A minibinder for a lipocalin-like protein from Niabella

The binder covered a patch of β-strands and neighbouring loops on its target, a lipocalin-like domain-containing protein from Niabella. This surface mixed small and hydrophobic side chains with polar and acidic ones.

Target sequence: MSIVKHRFSLPQGMIPFLFLCITAGCSKDFFKPYSERIIGRWELYDTNKIGLGSSRIVYSEGSFQFSSDGSFFYTRRSGAQYAGTWRLKKYTVTVTNSEGQQSSEQKHSLLLSATNIEDQQVLAENFDDLNFTGTDRFKAEVSNNFNTVTYKFKRN

Starting binder, 67 residues: QKTNAEYAYQFELAARMFRNAGDDLEKLKQALKAFKKLAKDAADNPFFRSVSEKQIKRIKAKIKKLQ

Backbone model:
Amino acid sequence: MSIVKHRFSLPQGMIPFLFLCITAGCSKDFFKPYSERIIGRWELYDTNKIGLGSSRIVYSEGSFQFSSDGSFFYTRRSGAQYAGTWRLKKYTVTVTNSEGQQSSEQKHSLLLSATNIEDQQVLAENFDDLNFTGTDRFKAEVSNNFNTVTYKFKRN
Amino acid sequence: QKTNAEYAYQFELAARMFRNAGDDLEKLKQALKAFKKLAKDAADNPFFRSVSEKQIKRIKAKIKKLQ
């Protein structure tokens, strides 16, 4: 059926139609900014490196808590606790396909900084490419000229 | 009143001062002052008050050992 119905039955069809569009067509999380979607607790369950050279893997496992005030709490499986901050930034890149056509793509970077509450060791990382791979999953990458480290997270 | 993010940043700055102080007594006293300020500022935040008081104890012990 055509979308034309949206123009004909604005008042009396609005509530059921809006409900159907929300529930049938799209997840609410899909339309939220990444800074809202990331709020909550996540488990890092996979870290994979592809490429040459050394990579400093700053985060290898554990629980990641993101709060709306920009605070960040990280707990290793050992129980070691870190407190710090997080920030997401959205940026635009130009993507050129194999036919030379250019388009704009938005990417998100995640800046994490956390300090061990006992020994003051700092874990800092800038994930240059973060994408949600499902409602309760996201993937974050750190790349340099030689390798890419991919981190996979699932919501607790 | 500060947010958790503001306390976390204040904790990071104080922790950096302590980490960078080494055995320098004047720098250790500066780090001690920074954690005392955080503990006072975070009176209504049990987590940041507790971790700050822990660091105060550690810095005081280190100062005593060096004197």

The binder's first and third helices lay against target F73, A83, G84, T115 and I117, with polar contacts to target D69, E118 and Q120. All structures, and all judgments of whether a change helped, hurt or preserved binding, were computed rather than measured. Each step made substitutions in the incumbent, the best binder so far, and was compared with it.

Step 1 was A15L+F18D, at first-helix positions that rested against target Q120. Predicted affinity declined sharply, and the variant could not be placed reliably on the target. Leucine may have crowded the site, or aspartate may have put charge where a ring had packed.

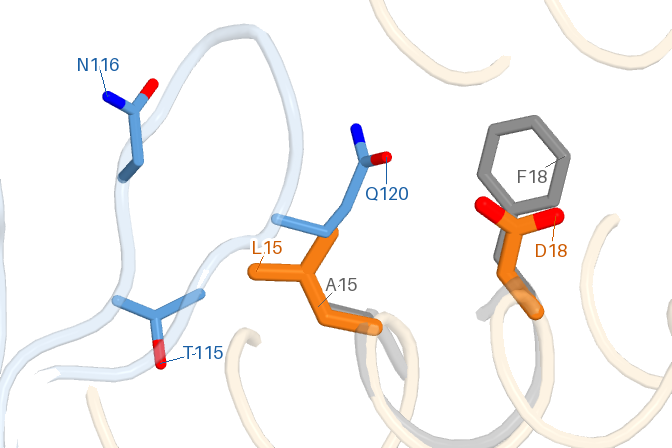
A15L+F18D overlaid on the incumbent's pose, with old side chains gray, new ones orange, and target T115, N116 and Q120 blue. These views use one predicted model apiece and draw its polar contacts as dashes; some don't hold up in repeat predictions, and the text doesn't count them.

Step 2, F11L+F47V, replaced rings that touched target T115 and I117 (F11) and target F73, A83 and I117 (F47). Introducing the pair greatly lowered predicted affinity and left the binding mode uncertain. Smaller aliphatic side chains probably covered this largely hydrophobic patch less fully.

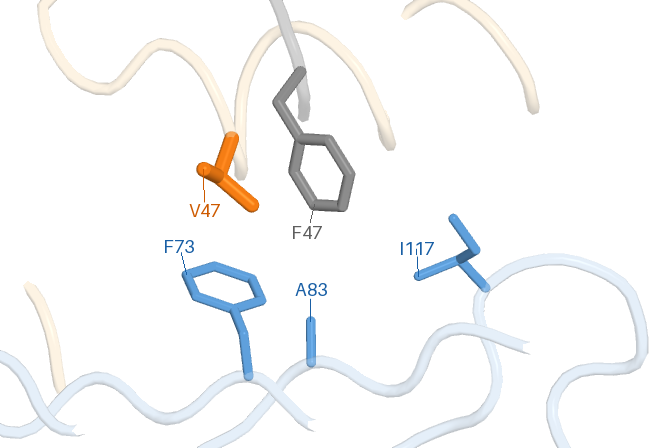
F47V beside target F73, A83 and I117.

Step 3, F47L+R58Y, changed F47 again, along with an arginine hydrogen-bonded to the backbone of target E118. The modelled complex showed severely impaired binding and no dependable arrangement. Leucine lacks a flat face and tyrosine a positive charge, and either loss could have mattered.

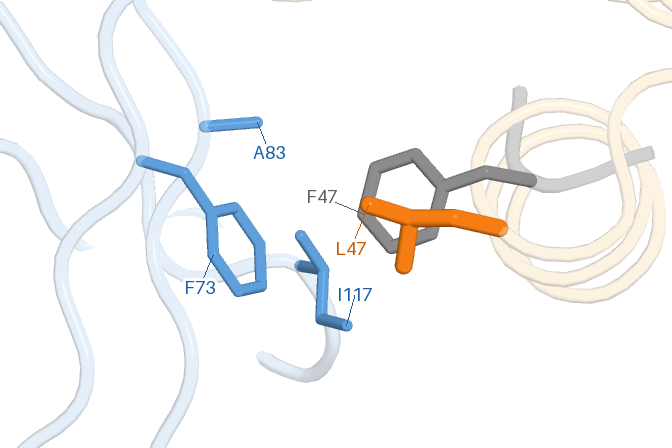
F47L with target F73, A83 and I117.

Step 4 was A5G+R19K. Binder A5 sat against target G70 and S71, while R19 hydrogen-bonded to the backbone of target Q120. The pair left a much weaker predicted binder, with no clear placement. Glycine may have loosened the helix, or lysine fallen short of arginine's reach.

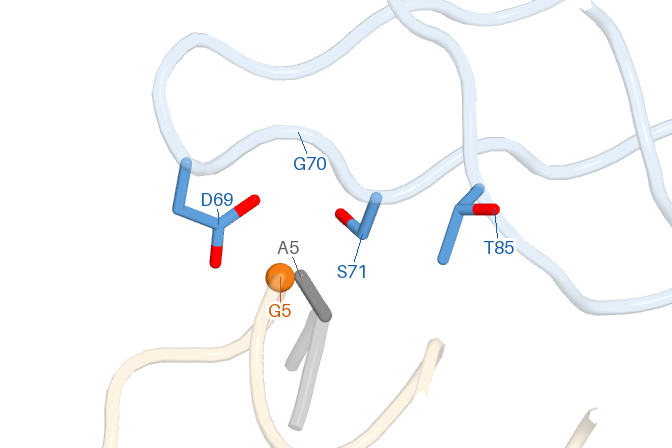
A5G near target D69, G70, S71 and T85.

Step 5, N4F+A5P, changed that alanine and its neighbour, which made a backbone hydrogen bond to target D69. It was expected to weaken binding, and its contacts were uncertain. A bulky ring, or proline's constrained backbone, might have disturbed the fit against the target loop.

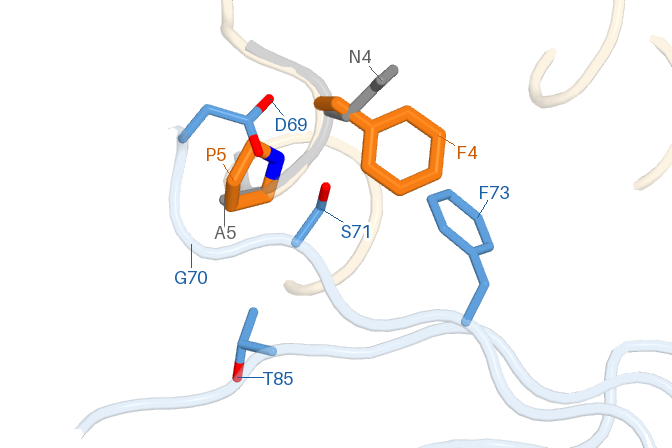
N4F+A5P overlaid on the incumbent's pose, with target D69, G70, S71, F73 and T85.

Step 6, N4R+K54L, altered the same contact with target D69 and a lysine salt-bridged to target E118. Computed affinity fell steeply, and no trustworthy pose emerged. Leucine cannot pair with a carboxylate, a plausible cost, though the new arginine may have contributed.

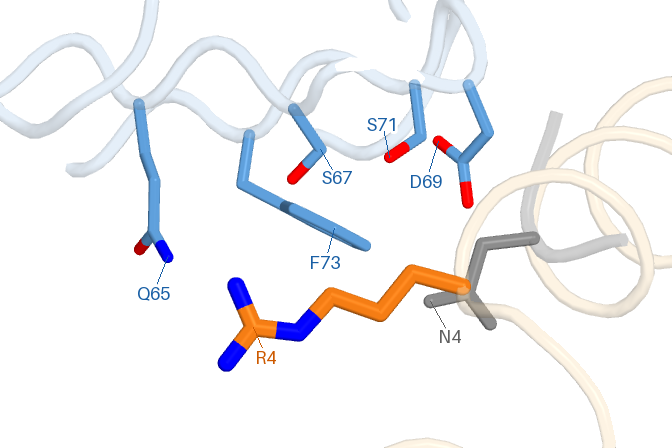
N4R among target Q65, S67, D69, S71 and F73.

Step 7 was K54R+Q55N, in the third helix. K54 paired with target E118, and Q55 hydrogen-bonded to target Q120 and the backbone of target I117. These substitutions greatly raised predicted affinity, and the variant became the incumbent.

R54 and N55 kept those same interactions. Elsewhere, binder F11 gained packing against target A83 and binder R19 against target Q120, while binder R58 lost its hydrogen bond to the target backbone. The shorter amide and arginine's broader charged group may have let the helices settle more snugly, but their contributions could not be separated.

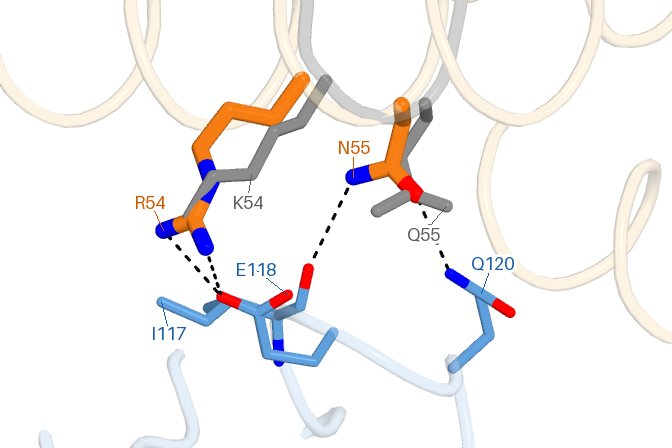
K54R+Q55N facing target I117, E118 and Q120.

Step 8, R54F+R58I, replaced arginines that formed salt bridges with target E118 in the new incumbent. The complex showed far poorer predicted binding, without a reliable pose. Hydrophobic replacements presumably left the glutamate without a charged partner.

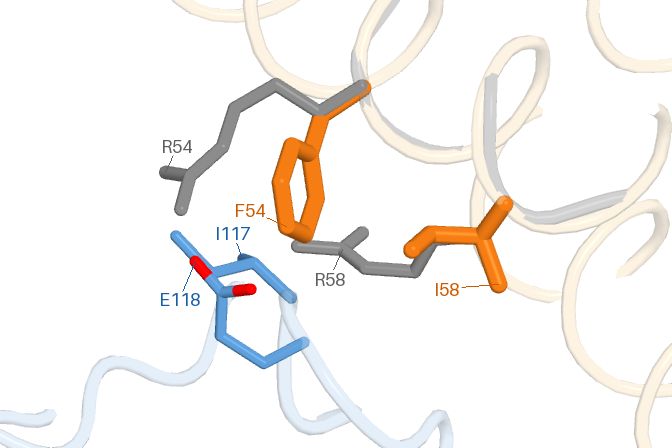
R54F+R58I overlaid on the incumbent's pose, beside target I117 and E118.

Step 9 was F11N+K60E. F11 lay across target A83, T115 and I117, whereas K60 had no lasting target contact. The result was a far weaker predicted binder of uncertain orientation. Losing the ring seemed the likelier cause, although the charge reversal could have acted indirectly.

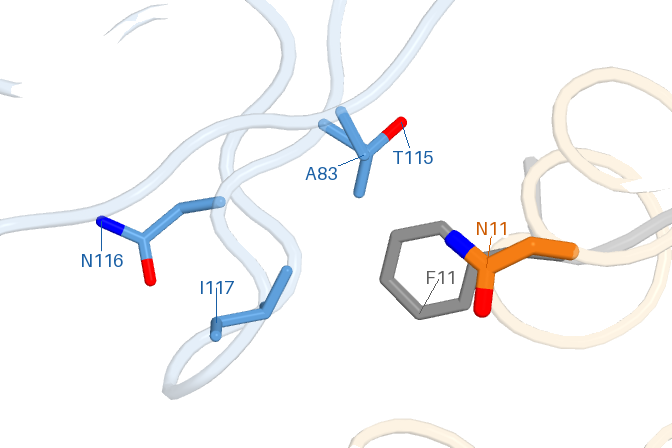
F11N with target A83, T115, N116 and I117.

Step 10, F11L+A15S, changed the same ring and the alanine against target Q120. The pair was expected to reduce binding. L11 retained only target T115, while S15 still met Q120. Binder E12 gained a hydrogen bond to target S113 and packing against target V122. Binder N55 gained packing against Q120 but lost its bond to the target I117 backbone. The gains apparently did not offset the looser hold around I117.

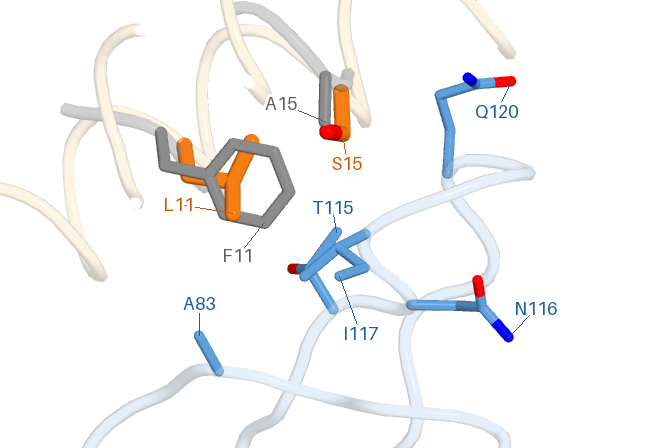
F11L+A15S near target A83, T115, N116, I117 and Q120.

Step 11 was R19S+F47K. R19 engaged target Q120, and F47 now rested on target F73 and A83. Predicted affinity dropped heavily, and the interface was poorly defined. Serine was probably too short to replace arginine, and lysine's charge ill suited to a nonpolar patch.

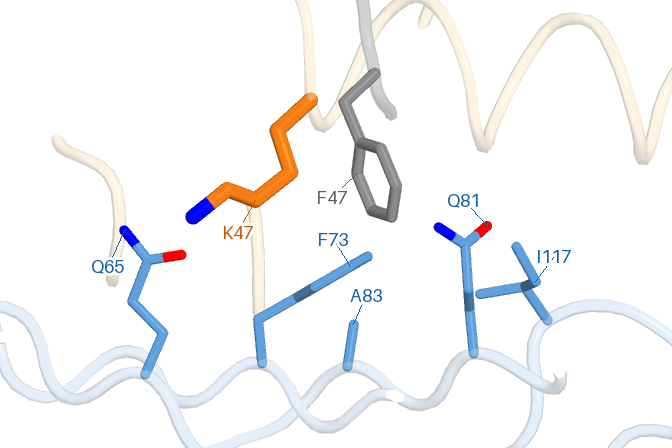
F47K among target Q65, F73, Q81, A83 and I117.

Step 12, F11M+N55S, exchanged the ring over target A83, T115 and I117 and the amide bonded to target I117 and Q120. Introducing them lowered computed affinity substantially, with no convincing placement. Flexible methionine may have packed less well than a ring, and serine may not have reached asparagine's partners.

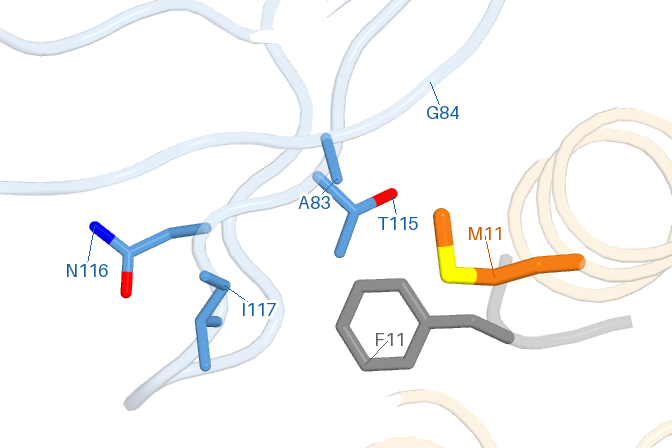
F11M beside target A83, G84, T115, N116 and I117.

Step 13, A5N+N55T, changed that amide and the alanine against target D69, G70 and S71. Modelled binding was strongly impaired. N5 hydrogen-bonded to D69 and G70, and binder E12 gained contacts with target G84 and S113, but T55 scarcely reached target I117 and Q120. Bonds lost at position 55 may have outweighed those added elsewhere.

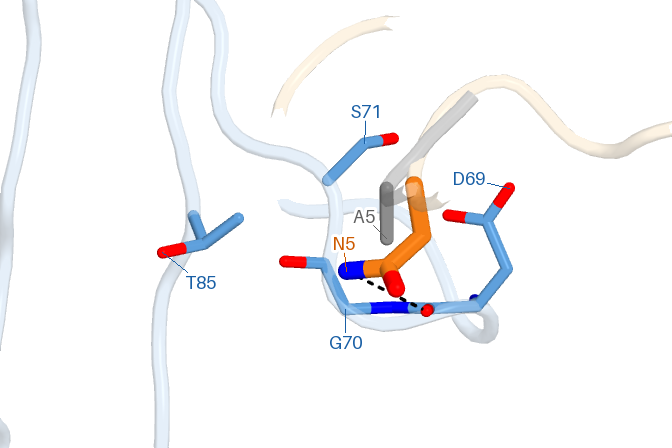
A5N with target D69, G70, S71 and T85.

Step 14 was N4H+A8G, where N4 bonded to target D69 and A8 sat over target G84. It left a much poorer predicted binder whose position was unresolved. Glycine removes a packing methyl group and tends to destabilize helices, which could explain the loss, as could the histidine.

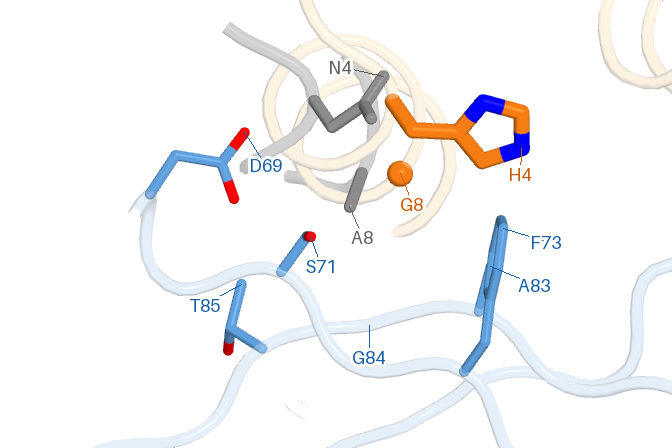
N4H+A8G near target D69, S71, F73, A83, G84 and T85.

Step 15 was E12T+R58L. E12 only grazed target S113 and T115, while R58 packed and paired with target E118. The change was expected to weaken binding greatly. Both new residues made only marginal contact, although binder A5 gained a backbone hydrogen bond to target D69 and binder R54 packed against E118. The lost salt bridge was the likeliest cost.

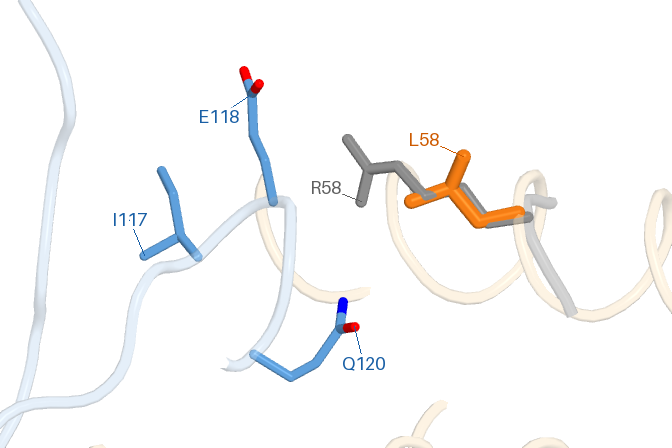
R58L facing target I117, E118 and Q120.

Step 16, A8V+R58K, replaced the alanine over target G84 and the same arginine at target E118. Predicted affinity improved, making this variant the incumbent.

V8 reached target F73 as well as G84, and K58 kept the salt bridge while hydrogen-bonding to the backbone of E118. Binder A5 traded packing against target G70 and S71 for a backbone hydrogen bond to target D69, and binder F47 lost contact with target A83. Valine may have filled spare room while lysine preserved the charge, though neither was tested alone.

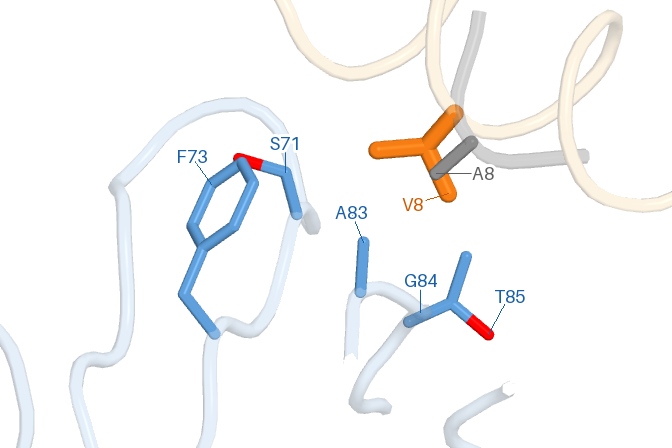
A8V among target S71, F73, A83, G84 and T85.

Step 17 was Y7F+F11L. Y7 had no persistent target contact, while F11 spanned target A83, T115 and I117. The complex showed much weaker predicted binding. F7 made no stable contact either, and L11 merely brushed A83 and I117, although binder V8 gained packing against A83. Loss of the ring at position 11 was again the probable cause.

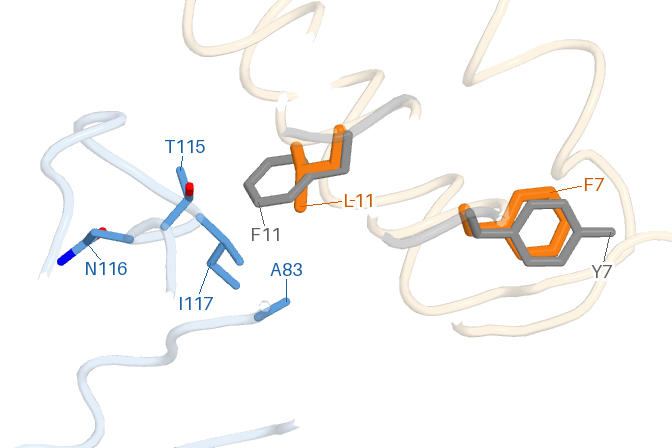
Y7F+F11L with target A83, T115, N116 and I117.

The best design came from step 16 and carried A8V+K54R+Q55N+R58K. It was predicted to bind far better than the start, with a confidently modelled interface.

Final sequence: QKTNAEYVYQFELAARMFRNAGDDLEKLKQALKAFKKLAKDAADNPFFRSVSERNIKKIKAKIKKLQ

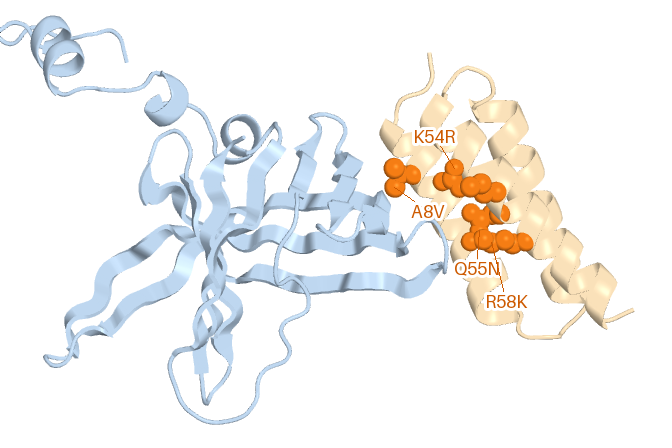
The whole final complex, with the target pale blue, the binder pale orange, and side chains that differ from the start as orange spheres.

The predictions favored a binder with aromatic packing and closely fitted polar contacts, though paired substitutions make each preference an inference. Binder F11 covered target A83, T115 and I117, and binder F47 covered target F73 and I117. Valine suited binder position 8, over target F73 and G84, while binder F48 and V51, never varied, completed the hydrophobic face. The polar side favored positive residues at binder positions 54 and 58 for target E118, and asparagine at 55 for target Q120 and the I117 backbone. Binder A15, F18 and R19 surrounded Q120, and binder N4 and A5 held target D69 through their backbones.

The predictions disfavored non-aromatic replacements at binder positions 11 and 47, uncharged residues at 54 and 58, serine or threonine at 55, and glycine at 5 or 8. They favored modest changes in size that preserved the chemistry of each contact.